Mutating a nanobody against the bacterial UPF0235 protein DRQ25_13985

Target sequence: MRGENGILHLRIKVIPRAGITEVRGRMADNTVKIALNAPPSDGKANAELIKFLAGEFATRSSSVSILSGNSSRKKLIAIASYSKIPGWFREQVP

Starting nanobody, numbered sequentially along the chain: QVQLQESGGGLVQPGGSLRLSCAASGSISRISERGWYRQAPGKQREPVAISFSDGGTAYAEPVKGRFTISRDNAQNKVYLQMNSLKPEDTAVYYCWLLPLGRRASSWGQGTQVTVSS

Predicted structure:
């Protein structure tokens, strides 16, 4: 595979049942906290997370994958074919 | 500008071990992430292990507990120790890195790992 399309990875912790979907800062281990306007139940929080991240990185929802933690609040995400890097992502690198 | 070269692949029996190495050369800007992907015949390329710039690591579920990523920053190398290998691990393994703030990853050419009786 040639490297024309970037793939980046994001360690996150979700906060479900929020009034608005937004980034809420970082944990000490650089895990990004993301509040989700969605119930914690079965797939709804994951769908809201994927939709939010696809928008933030200007990519398709199909290019955002949950690599681990599908049923956990701590998740590893892959984001491919992005055309934007949101400002809150750059602060994740020490 | 960055060139990546994998080594250490080969043929191994189930239950065996291999250690992959990836050397980076050229103009190397600050790196956000680096690690290993793999691609089996007829399948999509999938992540294996990621080393983040803060020293953290992450692994794909099928390899957790069996594979370990490590790095030598002085020699600009990243390694993948693969233990308890299974036939399902048969794939071309690609080293990659993502420079800080960039939208394109750099990829190596790949090294074949074959796990077979």
């Amino acid at each position: 595979m040639r490297g024309e399309n970037g793939i980046l990875h994001l360690r996150i912790k979700v906060i479900p049942r929020a009034g608005i979907t937004e980034v809420r800062g970082r944990m000490a281990d650089n895990t990004v906290k993301i509040a989700l306007n969605a119930p914690p139940s079965d797939g709804k929080a994951n769908a809201e997370l994927i939709k939010f991240l696809a928008g933030e990185f200007a990519t398709r929802s199909s290019s955002v994958s949950i690599l681990s933690g599908n049923s956990s609040r701590k998740k590893l995400i892959a984001i491919a074919s992005y055309s934007k890097i949101p400002g809150w992502f750059r602060e994740q690198v020490p | 500008q960055v060139q990546l070269q994998e080594s250490g692949g080969g043929l191994v029996q189930p239950g065996g071990s291999l250690r992959l190495s990836c050397a980076a050369s050229g103009s190397i800007s600050r790196i956000s992430e680096r690690g290993w992907y793999r691609q089996a015949p007829g399948k999509q390329r999938e992540p294996v292990a990621i080393s983040f710039s803060d020293g953290g690591t992450a692994y794909a579920e099928p390899v957790k507990g069996r594979f370990t990523i490590s790095r030598d920053n002085a020699q600009n190398k990243v390694y993948l120790q693969m233990n308890s290998l299974k036939p399902e691990d048969t794939a071309v393994y690609y080293c990659w890195l993502l420079p800080l703030g960039r939208r394109a990853s750099s990829w190596g050419q790949g090294t074949q790992v074959t796990v077979s009786s």

All structures and binding effects described here are computed, not measured.

Variant 1. G56A in CDR2 and L98P in CDR3 are predicted to diminish binding sharply. G56 only grazed target R11, while L98 rested against target L8; the variant has no reliable placement. Proline restricts the backbone and may distort CDR3, but either mutation could be responsible. The starting sequence remains the working design.

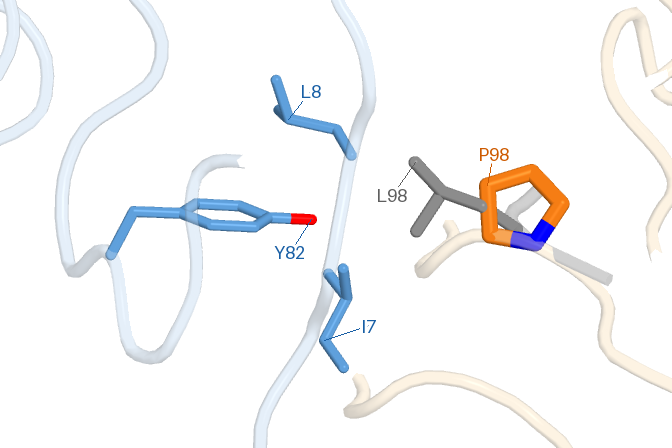
L98P overlaid on the earlier pose near target I7, L8 and Y82, with the old side chain gray, the new one orange and target residues blue. The close-ups each come from a single predicted structure, whose polar contacts are dashed; only those that persist from model to model count as bonds in the text.

Variant 2. With R103L in CDR3, the modelled interface deteriorates. R103 made a backbone-to-backbone hydrogen bond with target G6, lay against target Y82 and S83, and hydrogen-bonded to the S83 backbone. The nanobody now binds in another pose, with L103 against target F89. Losing arginine's polar reach may loosen the original arrangement, and R103 stays.

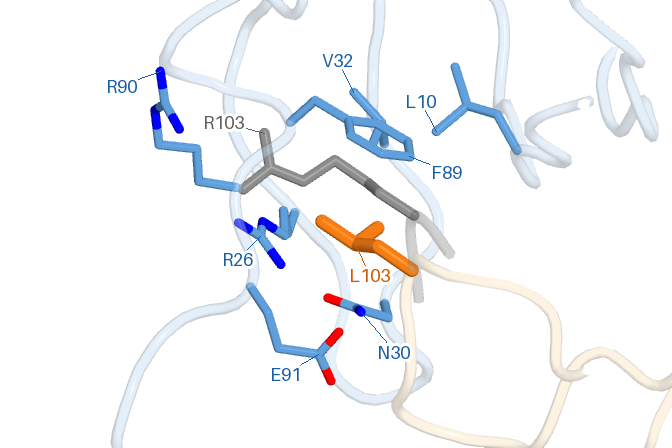
R103L with the old binder overlaid on the new pose, near target F89, R90 and E91.

Variant 3. Pairing L98G with R103K, both in CDR3, makes the modelled interface deteriorate severely. No dependable pose emerges. Glycine removes the side chain that met target L8, and lysine keeps arginine's charge but offers fewer hydrogen-bonding options. Their effects cannot be separated, and both are dropped.

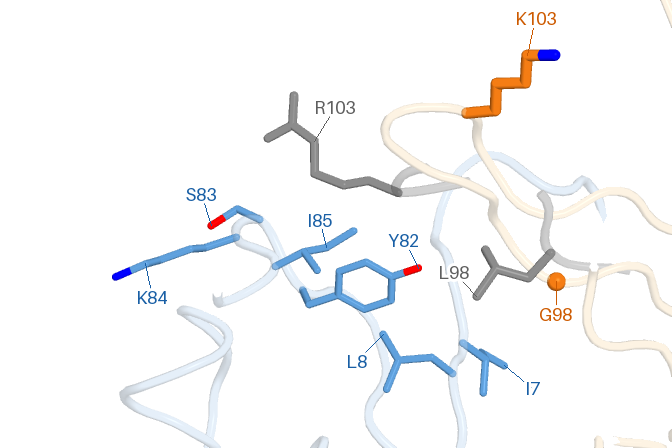
R103K and L98G overlaid on the earlier pose, near target L8, Y82 and S83.

Variant 4. A104R and S105D in CDR3 are predicted to boost binding. A104 skimmed target residues E4 to G6, whereas R104 finds no lasting partner. D105 keeps serine's hydrogen bond to the target I7 backbone and adds contact with target G6. Elsewhere, binder E61 forms a backbone-to-backbone bond with target L67 and binder R103 reaches target N5, while binder E33 lets go of target L8 and H9. The gain may reflect this broader resettling. Both mutations enter the working design.

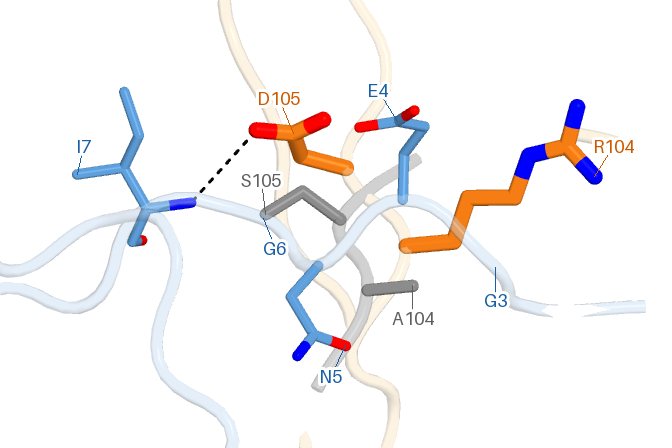
S105D and A104R beside target residues G3 to I7.

Variant 5. I31L in CDR1 leaves the modelled interface essentially unchanged. I31 had no persistent target contact, and leucine, its equally hydrophobic isomer, reaches target P94. The added contact brings no evident benefit, so I31 stays.

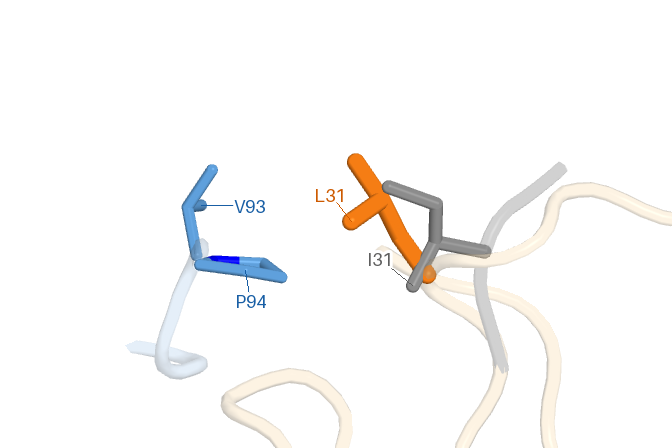
I31L beside target V93 and P94.

Variant 6. The combination of A58G in CDR2 and R103L is predicted to diminish binding. G58 loses alanine's contact with target L76. L103 abandons arginine's contacts with target N5, G6 and I85 and meets target F89 in a changed pose. The resemblance to variant 2 suggests that R103L drives the move. Neither mutation is kept.

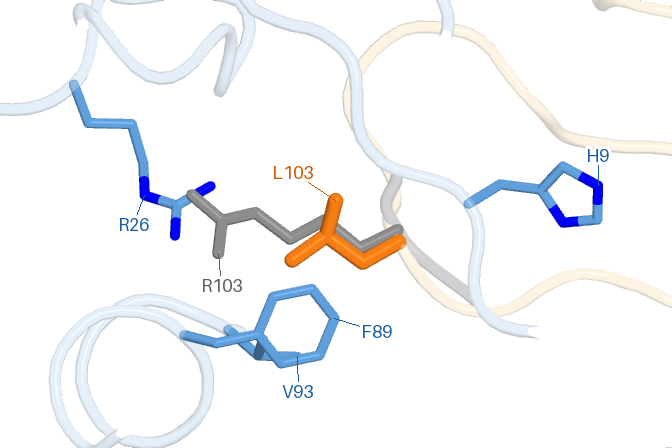
R103L with the old binder overlaid on the new pose, near target H9, R26 and F89.

Variant 7. When R103L is made alone in the current working design, the modelled interface deteriorates greatly. The pose changes again, and L103 trades target N5, I85 and the G6 backbone bond for target F89, R90 and E91. In this sequence, leucine apparently cannot hold CDR3 where arginine did, so it is discarded.

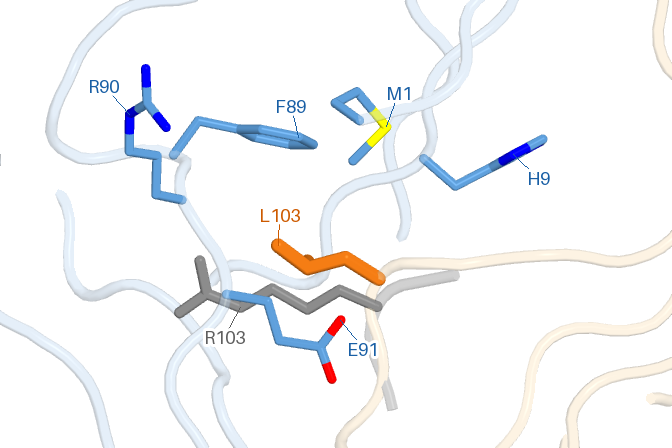
R103L with the old binder overlaid on the new pose, beside target F89, R90 and E91.

Variant 8. With G101R and R103L together in CDR3, the modelled interface improves. L103 preserves arginine's contacts with target N5 and I85 and the bond to G6, which needs only backbone atoms. G101 brushed target E91; R101 lightly meets target V93 and P94. Binder K64 gains target S68, binder R104 bonds to the target G3 backbone, and binder L100 leaves target E91.

Only G101R separates this from variant 7, so it is what makes L103 acceptable. It might stiffen the loop or restore its positive charge, though its faint contacts do not settle this. Both mutations join the working design.

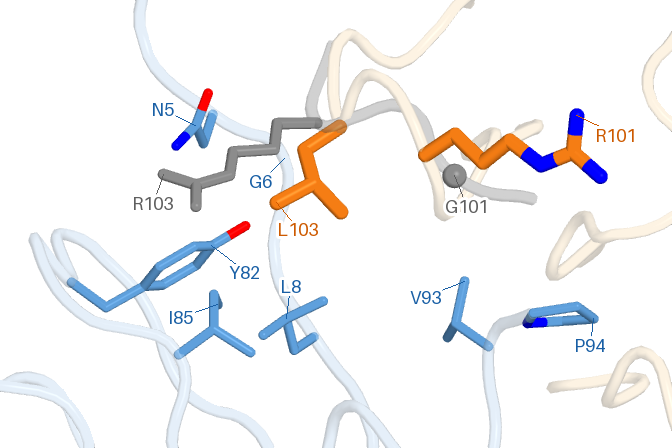
R103L and G101R near target N5, G6, I85, V93 and P94.

Variant 9. I31T in CDR1 plus R104H in CDR3 is predicted to diminish binding greatly. In the working design, I31 touches target P94 and R104 bonds to the target G3 backbone; the variant cannot be placed with confidence. Threonine is more polar than isoleucine, and histidine is shorter than arginine and mostly uncharged. Either could matter, and neither is retained.

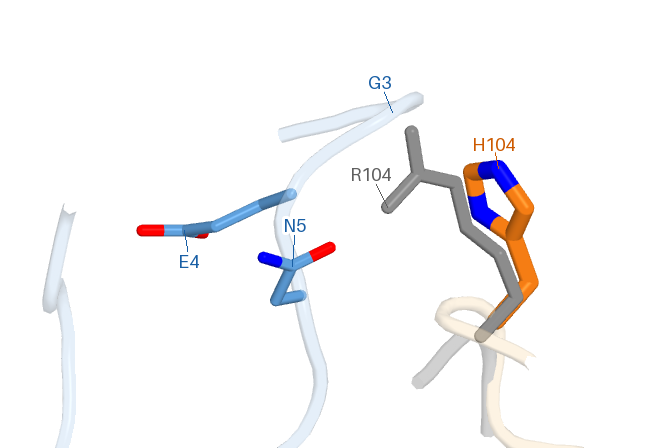
R104H overlaid on the earlier pose, near target G3, E4 and N5.

Variant 10. I31L is tried in the updated working design, and the modelled interface deteriorates. Both isomers contact target P94, so leucine adds nothing new, while the bond from binder R104 to target G3 disappears. These contacts do not clearly explain the decline. I31 remains.

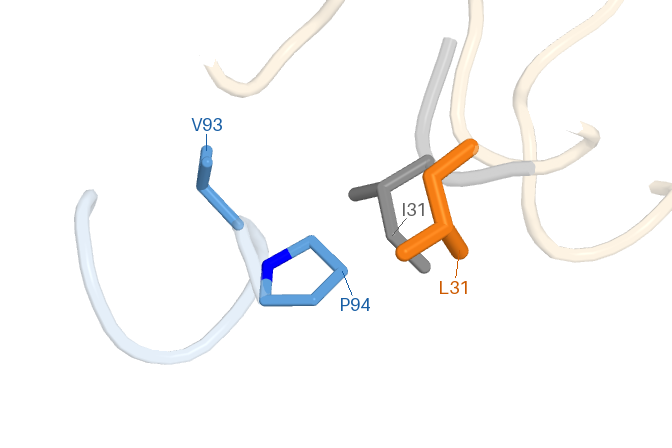
I31L next to target V93 and P94.

Variant 11. G56Y in CDR2 is predicted to diminish binding markedly. Tyrosine lies against target R11, which glycine scarcely reached. Binder F52 gains target L76 and binder L103 gains target L8, but L103 loses target N5 and binder K64 loses target S68. Aromatic rings often pair well with arginine, yet this one may nudge the nanobody out of position or replace a glycine that the turn needs. G56 is kept.

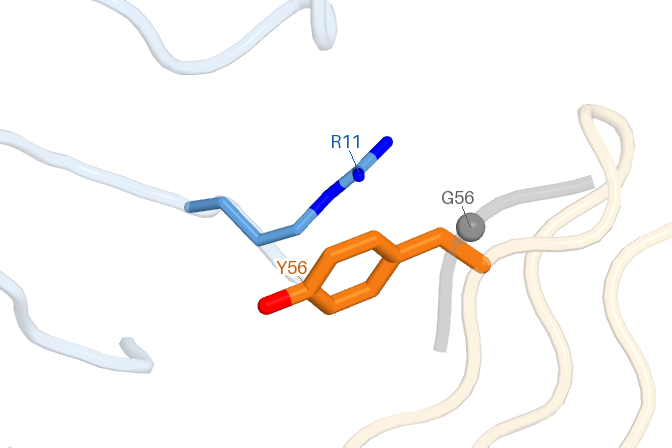
G56Y beside target R11.

Variant 12. Under I50R in CDR2 and L103A in CDR3, the modelled interface deteriorates drastically. I50 rested on target H9 and L103 on target N5 and I85; now no credible pose is found. Arginine may crowd a charge against H9, while alanine gives up most of leucine's hydrophobic surface. The pair is rejected without revealing which costs more.

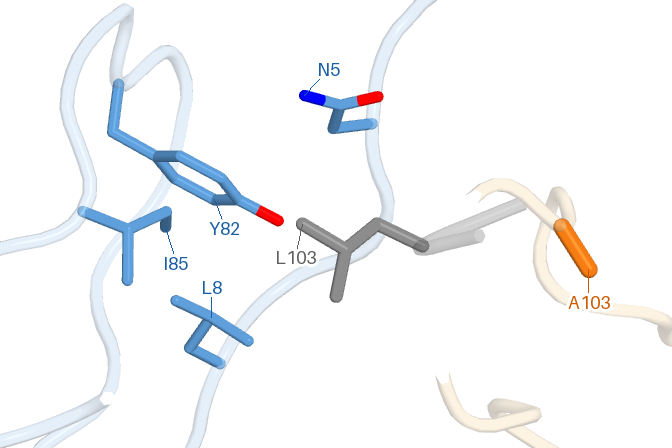
L103A overlaid on the earlier pose, near target N5, L8, Y82 and I85.

Variant 13. L98N in CDR3 is predicted to diminish binding steeply. Leucine made only light contact with target G6, I7 and L8. Asparagine hydrogen-bonds to the I7 backbone, as does binder D105, but binder Y59, E61 and K64 all lose target S68. New bonds at one end apparently come at the expense of the other. Together with variants 1 and 3, this suggests that position 98 needs leucine's hydrophobic bulk, and L98 stays.

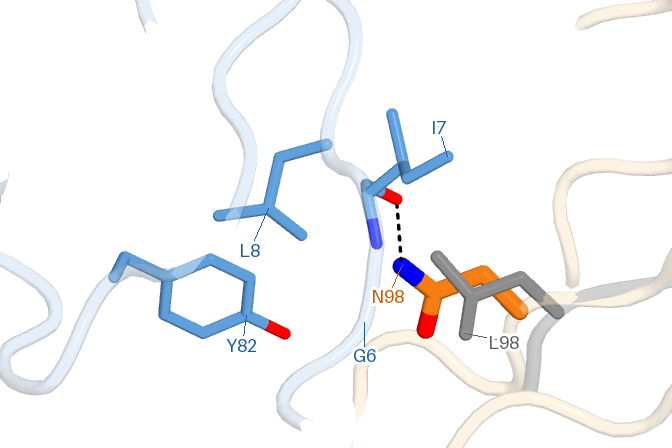
L98N beside target G6, I7, L8 and Y82.

Variant 14. After P99D in CDR3, the modelled interface deteriorates badly. P99 had no regular target partner, yet the variant lacks a trustworthy pose, so lost contacts cannot explain the result. Proline's rigid ring may shape CDR3, a job that flexible, charged aspartate would do poorly. P99 is retained.

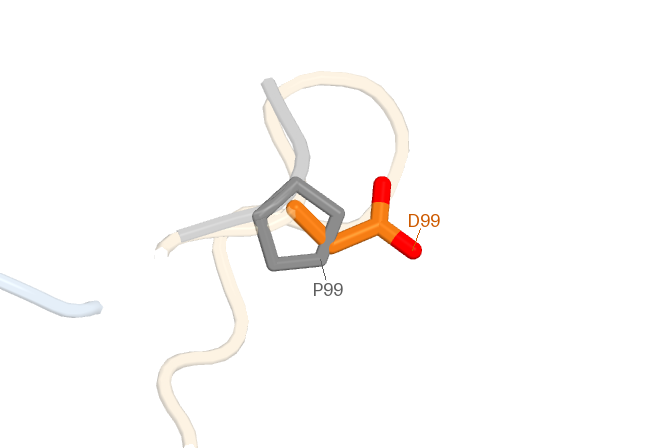
P99D overlaid on the earlier pose, with no target residue close enough to be drawn.

Variant 15. A58G alone in CDR2 is predicted to boost binding. Alanine sat against target L76; glycine hardly reaches it, and binder F52 takes up the contact. Removing the methyl group may let CDR2 settle so that the larger aromatic ring meets this leucine. The bond from binder R104 to target G3 is lost, suggesting that it is dispensable. A58G is carried into the working design.

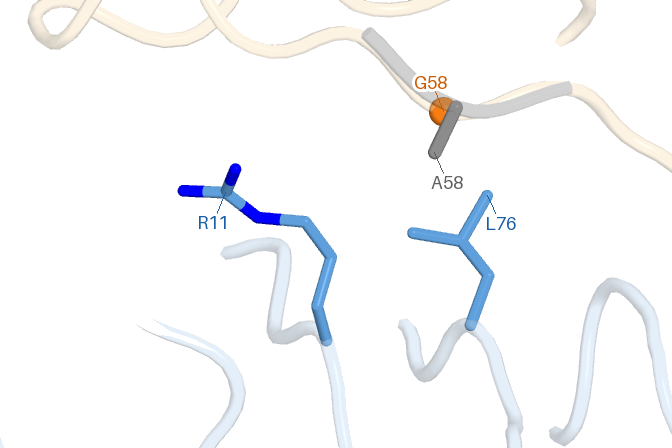
A58G near target R11 and L76.

Variant 16. With I50H and G58L in CDR2, the modelled interface deteriorates heavily. I50 lay against target H9 and G58 just reached target L76, but the variant has no convincing placement. Histidine makes the H9 contact more polar, and leucine may overfill the space beside L76. The individual costs are unresolved, and both are dropped.

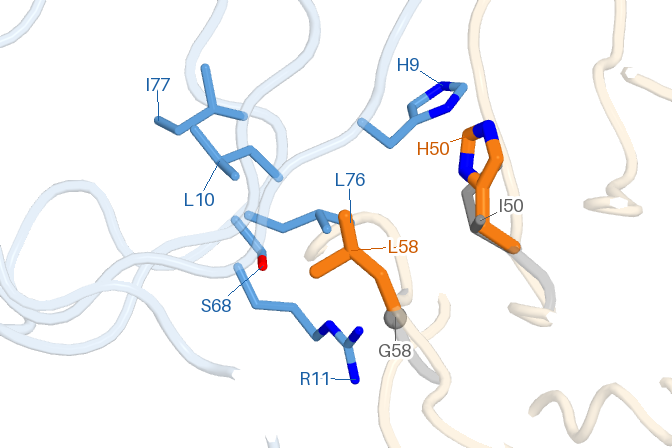
I50H and G58L overlaid on the earlier pose, near target H9, R11 and L76.

Variant 17. L100V and R101T in CDR3 are predicted to diminish binding substantially. L100 touched target V93, and R101 hydrogen-bonded to the target P94 backbone. In a different pose, the V100 and T101 backbones bond to target R11 and N30, respectively. Two shorter, beta-branched side chains may fail to hold the target's C-terminal loop, though neither is tested alone. The working design stands.

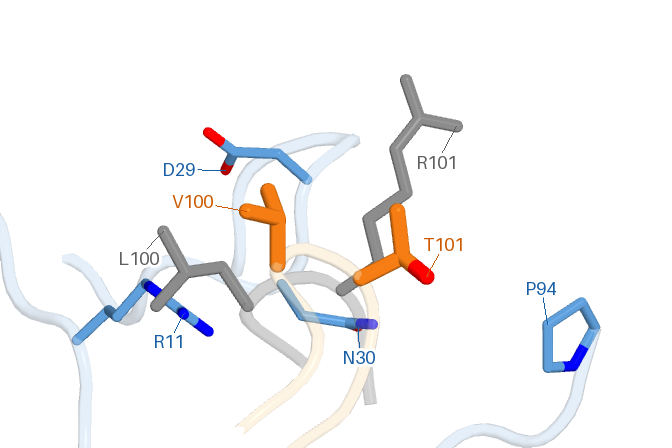
R101T and L100V with the old binder overlaid on the new pose, near target R11, N30 and P94.

The best design is variant 15, which carries A58G, G101R, R103L, A104R and S105D. Its modelled interface is confidently placed and greatly improved over the start.

Final sequence: QVQLQESGGGLVQPGGSLRLSCAASGSISRISERGWYRQAPGKQREPVAISFSDGGTGYAEPVKGRFTISRDNAQNKVYLQMNSLKPEDTAVYYCWLLPLRRLRDSWGQGTQVTVSS

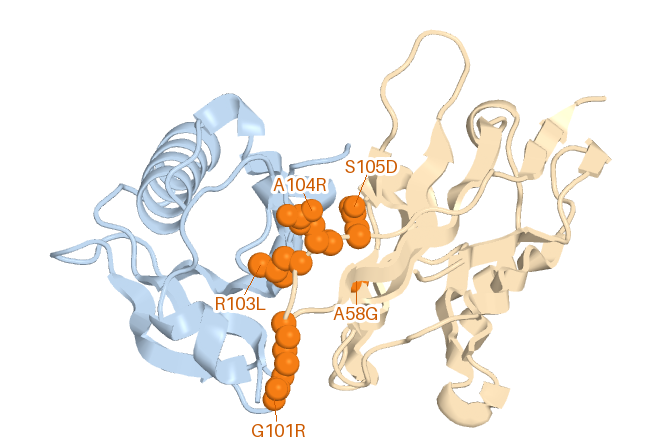
The final complex, with the target pale blue, the binder pale orange and side chains that differ from the start as orange spheres.

The predictions favor a binder that surrounds target H9 with aromatic and hydrophobic side chains, here Y37, I50, F52 and W96, with Y37 also supplying a hydrogen bond. Acidic binder D54 forms a salt bridge with target R11 and a hydrogen bond with N30. Binder P47, Y59, E61 and K64 hold target L67 to G69, partly through backbone bonds. Glycine is preferred at binder 56 and 58, with F52 covering target L76.

In CDR3, the predictions favor leucine at 98 beside target G6, proline at 99, and R104 and D105 as a pair. Binder I31, L100 and R101 hold target V93 and P94. Position 103 bonds to the target G6 backbone and contacts N5 and I85, with leucine succeeding there only alongside R101. They argue against bulk at 56, a polar residue at 98 and aspartate at 99, and, less certainly, against polar residues at 50 or bulk at 58. A new local contact is worth little if the rest of the interface loosens to make it.